The target was the Immunity protein 30 domain-containing protein from Bacillaceae.

Target sequence: MHKLFETEINKMESLDIKTFAENAMVAAPASFKEDEDLINYTRKVFVVAEELLENNKIDGNLKDIILTGVLLSDIAYNEDEKYRSIHPFLVRPLLNDVKNDLVPNVYEAILKIVERHEGVNTPIAQLHPQAGSLEHLVAIANVIVRSKNIQINV

Starting binder sequence: GKKMTDKEFEKYSKEIDEIVKKLSSENLEEIKKLMKKFLKTVYKFSKNPSKKLREKAIDLAEEIMQKLNEEDIDKVLDFLMSNIFKHML

Predicted starting complex, target first:
């Protein structure tokens, strides 16, 4: 078993989502796996997202869906330097071999988190997260981690 | 990525026609034209890979997404990226 995000994945309660997340990290490209700074950034987003979910009393399957989306959000970030602004849309083809590990609507829920995690920085306005949505919660977590005035220990 | 066979190309071309019929977005003929151009670009890449063809396919995918309304975008995104773009990996 590959060890990427083992601590984070072990917090998940849904066996199907946990297995999917493990297999997705095996499928993640080398360009992501070798980028220690990006991996640590992802861990920081996970910590913030976990806190936001706890404060909003979100648990179970829904929590696991959102946090899996966080872990997968940046796996394609380094695949094409010219197209970093749309890297979230490059995740789907990377996950083709593992998508059948989940029922389709759970898989799609995770991918919607991924595809909207950049918030208003997403160049396709139709994919901006709606206020009050779970996708918006993840976008907020990313903004918090990017803030120069906030330090998050991972 | 794996080469796209002529049979797969024909299958994707027919699927584009069927998907476009179900969309609620405006300018469906323009969307169809762009989706077929995307498919042709990926097909060319699968036979003779180049950075230029990959960049063209990505630009076309972005242009298609910008023309879709919210209710259509996830379905088309899944089709283009999961089924067709995989030939560029």
């Amino acid at each position: 078993m590959h060890k990427l995000f083992e601590t984070e994945i072990n917090k998940m309660e849904s066996l199907d989502i946990k297995t999917f997340a493990e297999n997705a990290m095996v499928a993640a490209p080398a360009s992501f796996k070798e980028d220690e700074d990006l991996i640590n950034y992802t861990r920081k987003v996970f910590v913030v997202a976990e806190e936001l979910l706890e404060n909003n009393k979100i648990d179970g399957n829904l929590k696991d869906i959102i946090l899996t989306g966080v872990l997968l959000s940046d796996i394609a970030y380094n695949e094409d330097e010219k197209y970093r602004s749309i890297h979230p849309f490059l995740v789907r083809p990377l996950l083709n071999d593992v998508k059948n590990d989940l029922v389709p609507n759970v898989y799609e829920a995770i991918l919607k988190i991924v595809e909207r995690h950049e918030g208003v920085n997403t160049p396709i306005a139709q994919l901006h997260p709606q206020a009050g949505s779970l996708e918006h919660l993840v976008a907020i977590a990313n903004v918090i981690v990017r803030s120069k005035n906030i330090q998050i220990n991972v | 990525g794996k080469k796209m066979t002529d049979k797969e190309f024909e299958k994707y071309s027919k699927e584009i026609d069927e998907i476009v019929k179900k969309l609620s977005s405006e300018n469906l003929e323009e969307i169809k034209k762009l989706m077929k151009k995307f498919l042709k670009t990926v097909y060319k890449f699968s036979k003779n890979p180049s950075k230029k063809l990959r960049e063209k396919a990505i630009d076309l995918a972005e242009e298609i997404m910008q023309k879709l309304n919210e209710e259509d975008i996830d379905k088309v995104l899944d089709f283009l990226m999961s089924n067709i773009f995989k030939h560029m990996l």

All structures and changes in binding described here were computed, not measured.

Mutating the binder's Gln66 to Asp decreased its predicted affinity for the target. Gln66, in helix 3, had shared a backbone hydrogen bond with the target's Gln126, which the shorter, charged Asp hardly reached. The binder's Glu55 also lost its hold on the target's Lys82 and Tyr83, suggesting a wider shift of the helix. The starting binder remained the baseline.

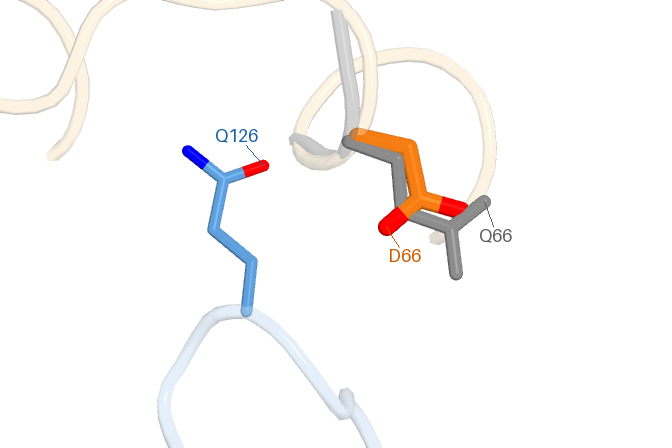
Gln66 to Asp near the target's Gln126, with the old binder laid onto the new pose, the old side chain gray, the new one orange and target residues blue. Throughout, dashed lines are the polar contacts of just the one model drawn; the text goes by what most predictions agree on, which may be fewer bonds.

With Arg54 changed to Lys, the next design was predicted to outperform the baseline by a wide margin. Arg54, in helix 3, had formed a salt bridge with the target's Asp80, whereas Lys only grazed it in this model. Elsewhere, the binder's Glu70 gained a salt bridge with the target's Arg116, while its Asp74 lost one with Lys112. These contacts did not readily explain so large a gain. Lys54 was carried forward into the new baseline.

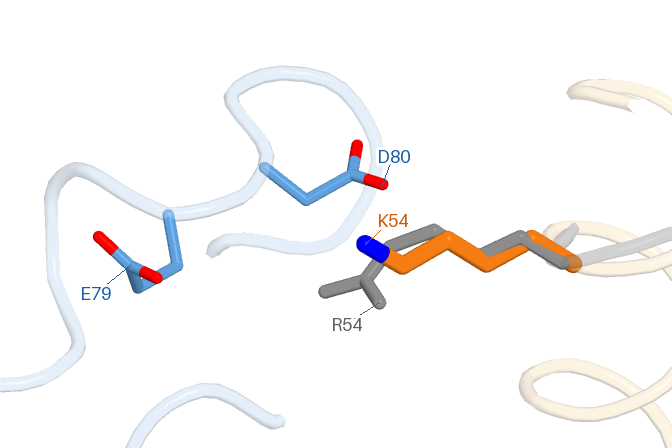
Arg54 to Lys beside the target's Glu79 and Asp80.

Once Leu77 was changed to Phe and Lys86 to Arg, the binder was expected to bind far more loosely. Both lay in helix 4, where Leu77 had rested against the target's Phe89 and Arg92, and Lys86 had only brushed its Pro93 and Asn96. The variant could not be placed reliably on the target. An aromatic ring may have crowded the site, but the mutations were not separated, and neither was kept.

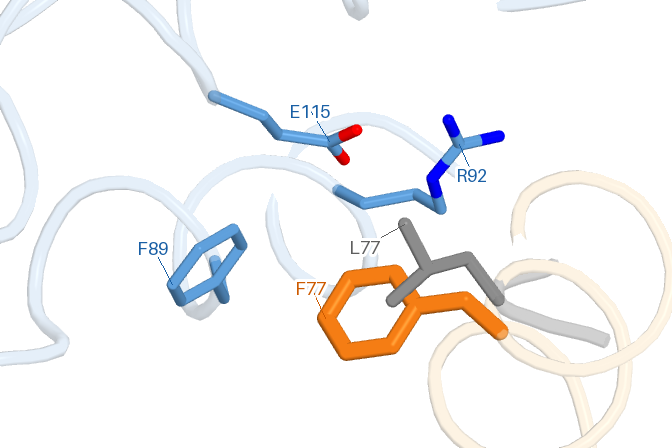
Leu77 to Phe with the target's Phe89, Arg92 and Glu115.

For Glu55 to Asp together with Glu62 to Leu, the prediction was better binding. In helix 3, Glu62 had lain against the target's Ile86, and Leu extended that contact to Pro123 and Ile124, a nonpolar patch plausibly better suited to a hydrocarbon than to a carboxylate. Asp55 still touched the target's Lys82 but gave up the salt bridge, which the binder's Asp59 now supplied, and lost contact with Tyr83. Neither mutation could be credited alone, and both joined Lys54 in the baseline.

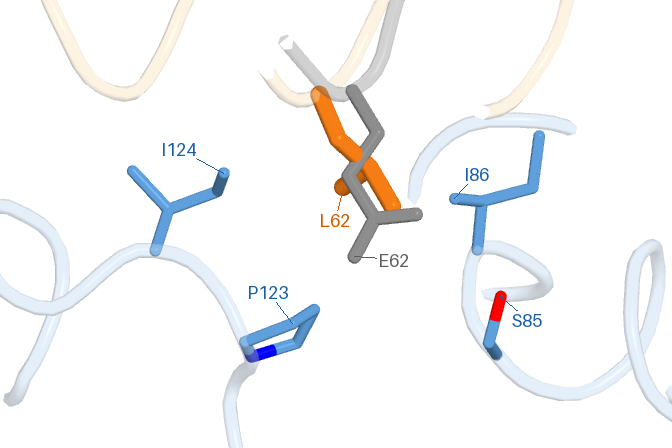
Glu62 to Leu among the target's Ser85, Ile86, Pro123 and Ile124.

In the computational screen, Glu10 to Lys combined with Ser82 to Thr was predicted to weaken binding. Position 10, in helix 1, made no lasting contact with the target with either charge. Ser82, in helix 4, had hydrogen-bonded to the target's Asn96, whereas Thr merely leaned against it. This made position 82 the likelier cause, and the baseline was retained.

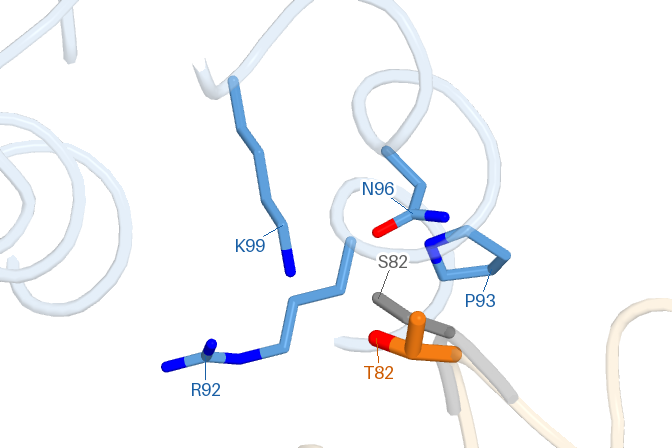
Ser82 to Thr near the target's Arg92, Pro93, Asn96 and Lys99.

Introducing Ser82 to Thr by itself also decreased the predicted affinity. The hydrogen bonds to the target's Asn96 again disappeared, as did salt bridges from the binder's Glu70 and Asp78 to the target's Arg116 and Lys99, respectively. Thr retains a hydroxyl, but its extra methyl group may have disturbed the bonding geometry. This mutation was thus sufficient for a loss, and Ser82 stayed.

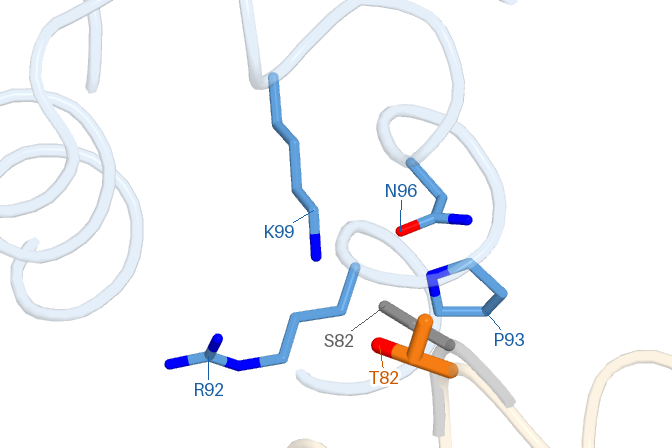
Ser82 to Thr as a single mutation, with the target's Arg92, Pro93, Asn96 and Lys99.

When Ser13 was changed to Asp, the baseline remained the better predicted binder. Neither residue at this helix 1 position engaged the target consistently, and a small rearrangement around the binder's Leu77 and Asp78 offered no clear explanation. Asp is generally unfavorable within helices, so an effect on the binder's own fold was possible. The mutation was dropped.

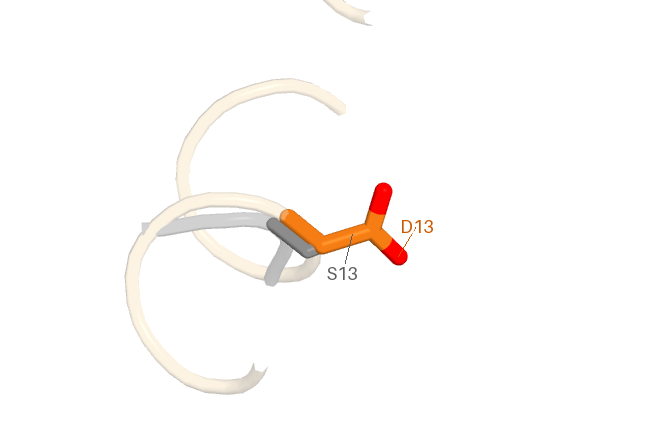
Ser13 to Asp, with no target residue near enough to be drawn.

With Lys21 changed to Glu and Glu29 to Lys, the binder was modelled to bind more loosely. These opposite charge reversals, in helices 1 and 2, preserved the net charge and lay away from the target both before and after. The contacts did not account for the decline, and the baseline was unchanged.

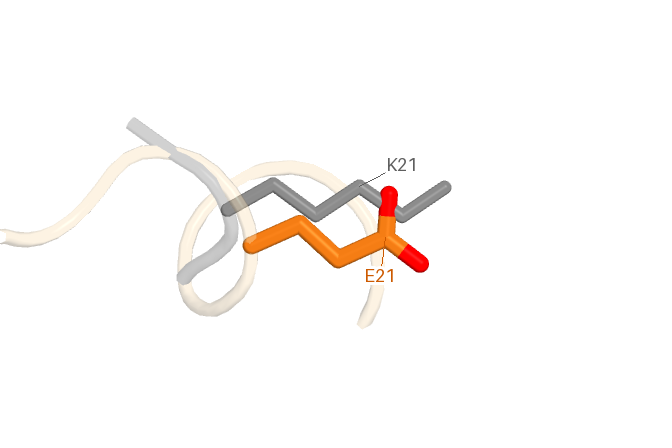
Lys21 to Glu, with no target residue close enough to appear.

The likely result of Asp6 to Lys with Glu8 to Asn was worse binding. Both helix 1 positions stayed clear of the interface, yet the binder lost its salt bridges to the target's Arg116 and Lys99 and a hydrogen bond to Asn96. Making the binder more positive may have reduced its attraction to that basic surface, although any such effect was indirect. Neither mutation was retained.

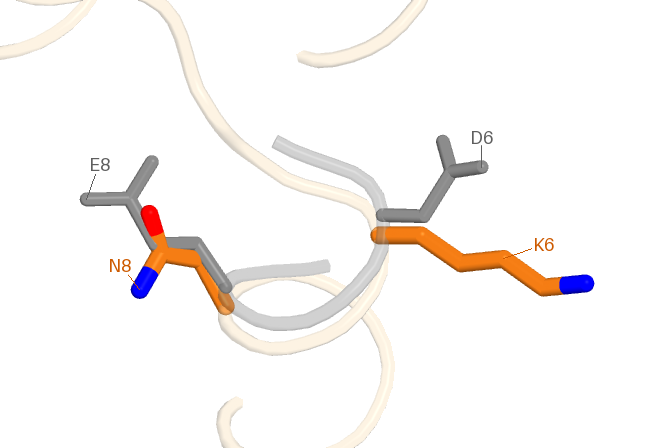
Asp6 to Lys and Glu8 to Asn, with no target residue within drawing range.

The screen predicted that Ile58 to Met together with Asp78 to Met would weaken binding. In helix 3, Met58 kept the contacts of Ile with the target's Tyr83 and Ile86 but exchanged Lys82 for Leu90. In helix 4, Asp78 had formed salt bridges with the target's Arg92 and Lys99, whereas the uncharged Met only lay against Arg92. Losing those bridges may have outweighed relief from repulsion by the target's nearby Glu108, though the binder's Lys54 also lost its pairing with Asp80. The baseline stood.

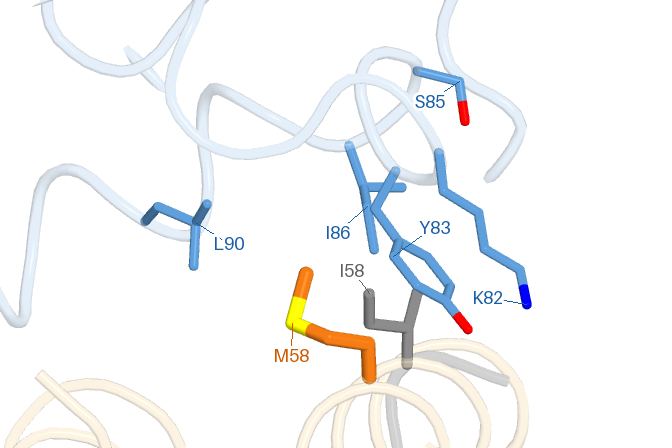
Ile58 to Met among the target's Lys82, Tyr83, Ser85, Ile86 and Leu90.

Introducing Lys54 to Arg and Asp55 to Asn left the predicted affinity essentially unchanged. In the current baseline, Lys54 formed a salt bridge with the target's Asp80 and lay against Tyr83, and Arg did the same. Asn55, like Asp, touched the target's Lys82, suggesting that a negative charge was dispensable there. The earlier advantage of Lys over Arg may therefore have depended on its neighbors. The baseline kept Lys54 and Asp55.

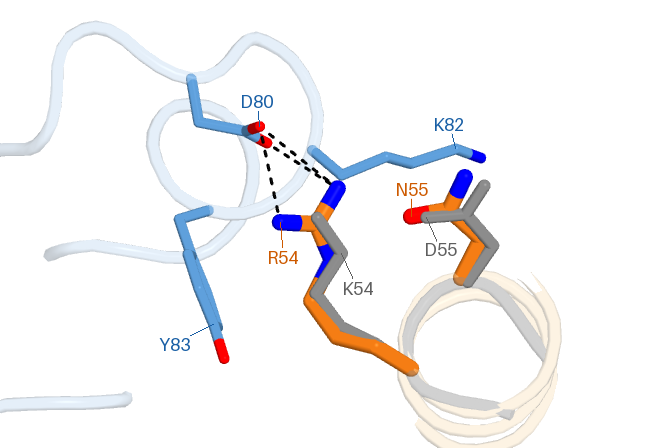
Lys54 to Arg and Asp55 to Asn beside the target's Asp80, Lys82 and Tyr83.

With Leu62 changed to Val and Leu77 to Phe, the design was predicted to fall far short of the baseline. The shorter Val scarcely reached the target's Ile86, Pro123 and Ile124, which Leu had covered. Phe77 retained contact with the target's Phe89 and Arg92 and added Glu115, but the binder's Met65 lost Phe89. Poor filling at one site and excess bulk at the other could both have contributed. Both mutations were discarded.

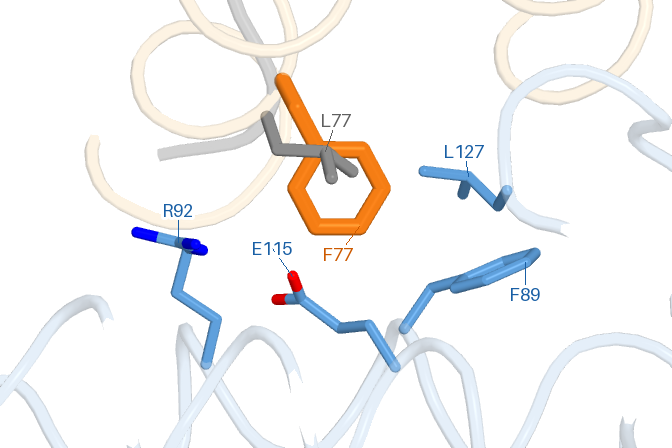
Leu77 to Phe among the target's Phe89, Arg92, Glu115 and Leu127.

Once Lys54 was changed to Tyr and Ile58 to Ser, much looser binding was expected. Tyr54 could not form the salt bridge with the target's Asp80 and made little contact with Tyr83. The small, polar Ser58 still touched the target's Tyr83 but no longer Lys82 or Ile86. A new salt bridge from the binder's Lys51 to Asp80 apparently did not compensate for the lost packing, and the baseline was retained.

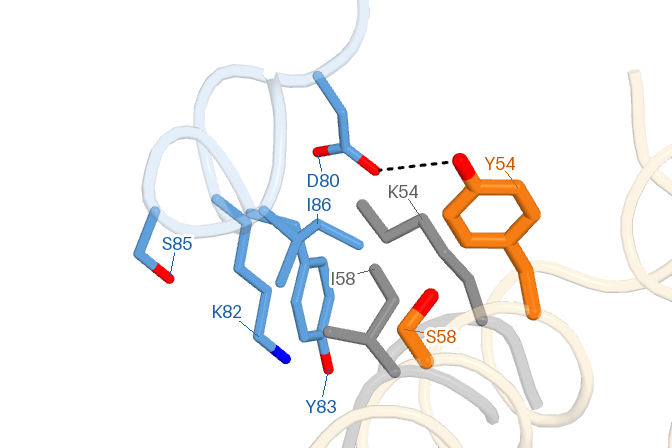
Ile58 to Ser and Lys54 to Tyr with the target's Asp80, Lys82, Tyr83, Ser85 and Ile86.

For Leu62 to Pro with Ile73 to Arg, the prediction was much worse binding. Leu62 had covered the target's Ile86, Pro123 and Ile124, and Ile73, in helix 4, had met its Gln126 and Leu127. No dependable binding arrangement emerged for the variant. Pro could have broken helix 3, and Arg put a charge where a nonpolar contact had been, so either might have been responsible. Neither was adopted.

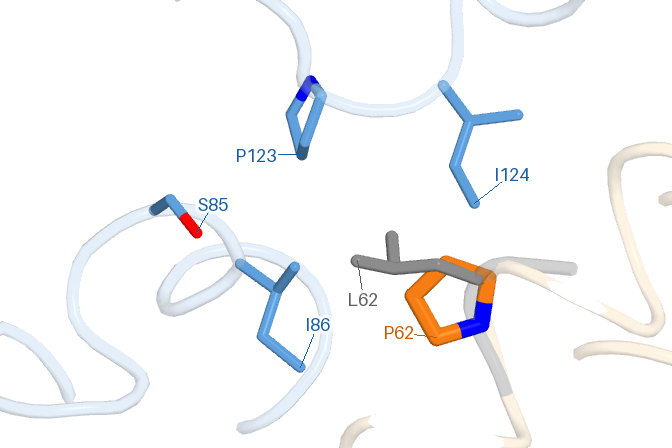
Leu62 to Pro near the target's Ser85, Ile86, Pro123 and Ile124.

In the screen, Phe45 to Met with Leu77 to Ile was predicted to leave binding about the same. Phe45, in helix 2, had only skimmed the target's Tyr83, and Met made no persistent contact. Ile77 preserved the packing against the target's Phe89 and Arg92 and also reached Glu115, suggesting that an aliphatic residue of the same size was tolerated. With no clear gain, the baseline remained.

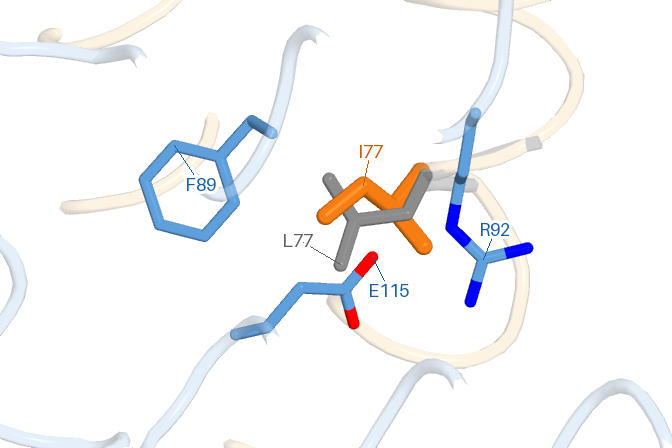
Leu77 to Ile with the target's Phe89, Arg92 and Glu115.

Introducing Lys54 to Tyr and Met65 to Ser sharply decreased the predicted affinity. Tyr54 lay against the target's Tyr83 but lacked the salt bridge to Asp80. Met65, in helix 3, had spanned the target's Phe89 and Ile124 and shared a backbone hydrogen bond with Gln126, whereas Ser retained only Ile124. The lost charge and the reduced nonpolar surface were both plausible causes, and neither mutation was kept.

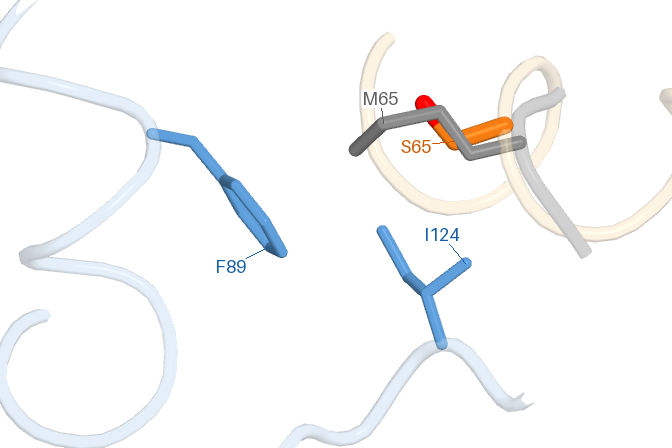
Met65 to Ser beside the target's Phe89 and Ile124.

The best design overall therefore carried Arg54 to Lys, Glu55 to Asp and Glu62 to Leu. It was predicted to bind far better than the starting binder, through a confidently modelled interface.

Final binder sequence: GKKMTDKEFEKYSKEIDEIVKKLSSENLEEIKKLMKKFLKTVYKFSKNPSKKLKDKAIDLALEIMQKLNEEDIDKVLDFLMSNIFKHML

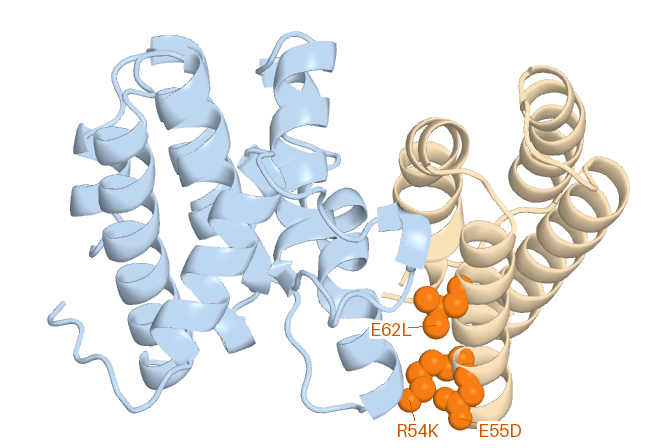
The final complex, with the target pale blue, the binder pale orange and side chains differing from the start shown as orange spheres.

Taken together, the predictions favored a nonpolar center on binder helices 3 and 4. Ile58 met the target's Tyr83 and Ile86, Leu62 covered Ile86, Pro123 and Ile124, Met65 spanned Phe89 and Ile124, and Ile73 met Leu127. Leu or Ile suited position 77 against the target's Phe89 and Arg92, alongside the binder's Met81 and Phe85, which were never varied. Around this center, the predictions favored complementary polar groups: Lys or Arg at binder position 54 facing the target's Asp80, Asp59 facing Lys82, and acidic residues at 70, 74 and 78 facing the target's Arg116, Lys112, Arg92 and Lys99.

The clearest single-residue preferences, besides Lys over Arg at position 54 in the starting context, were Gln over Asp at binder position 66, near the target's Gln126, and Ser over Thr at 82, near its Asn96. Tested only in pairs, the substitutions to avoid appeared to be smaller residues at 58, 62 or 65, Pro at 62, Tyr at 54, Arg at 73, Phe at 77 and loss of the charge at 78. Charge changes away from the interface brought no predicted benefit.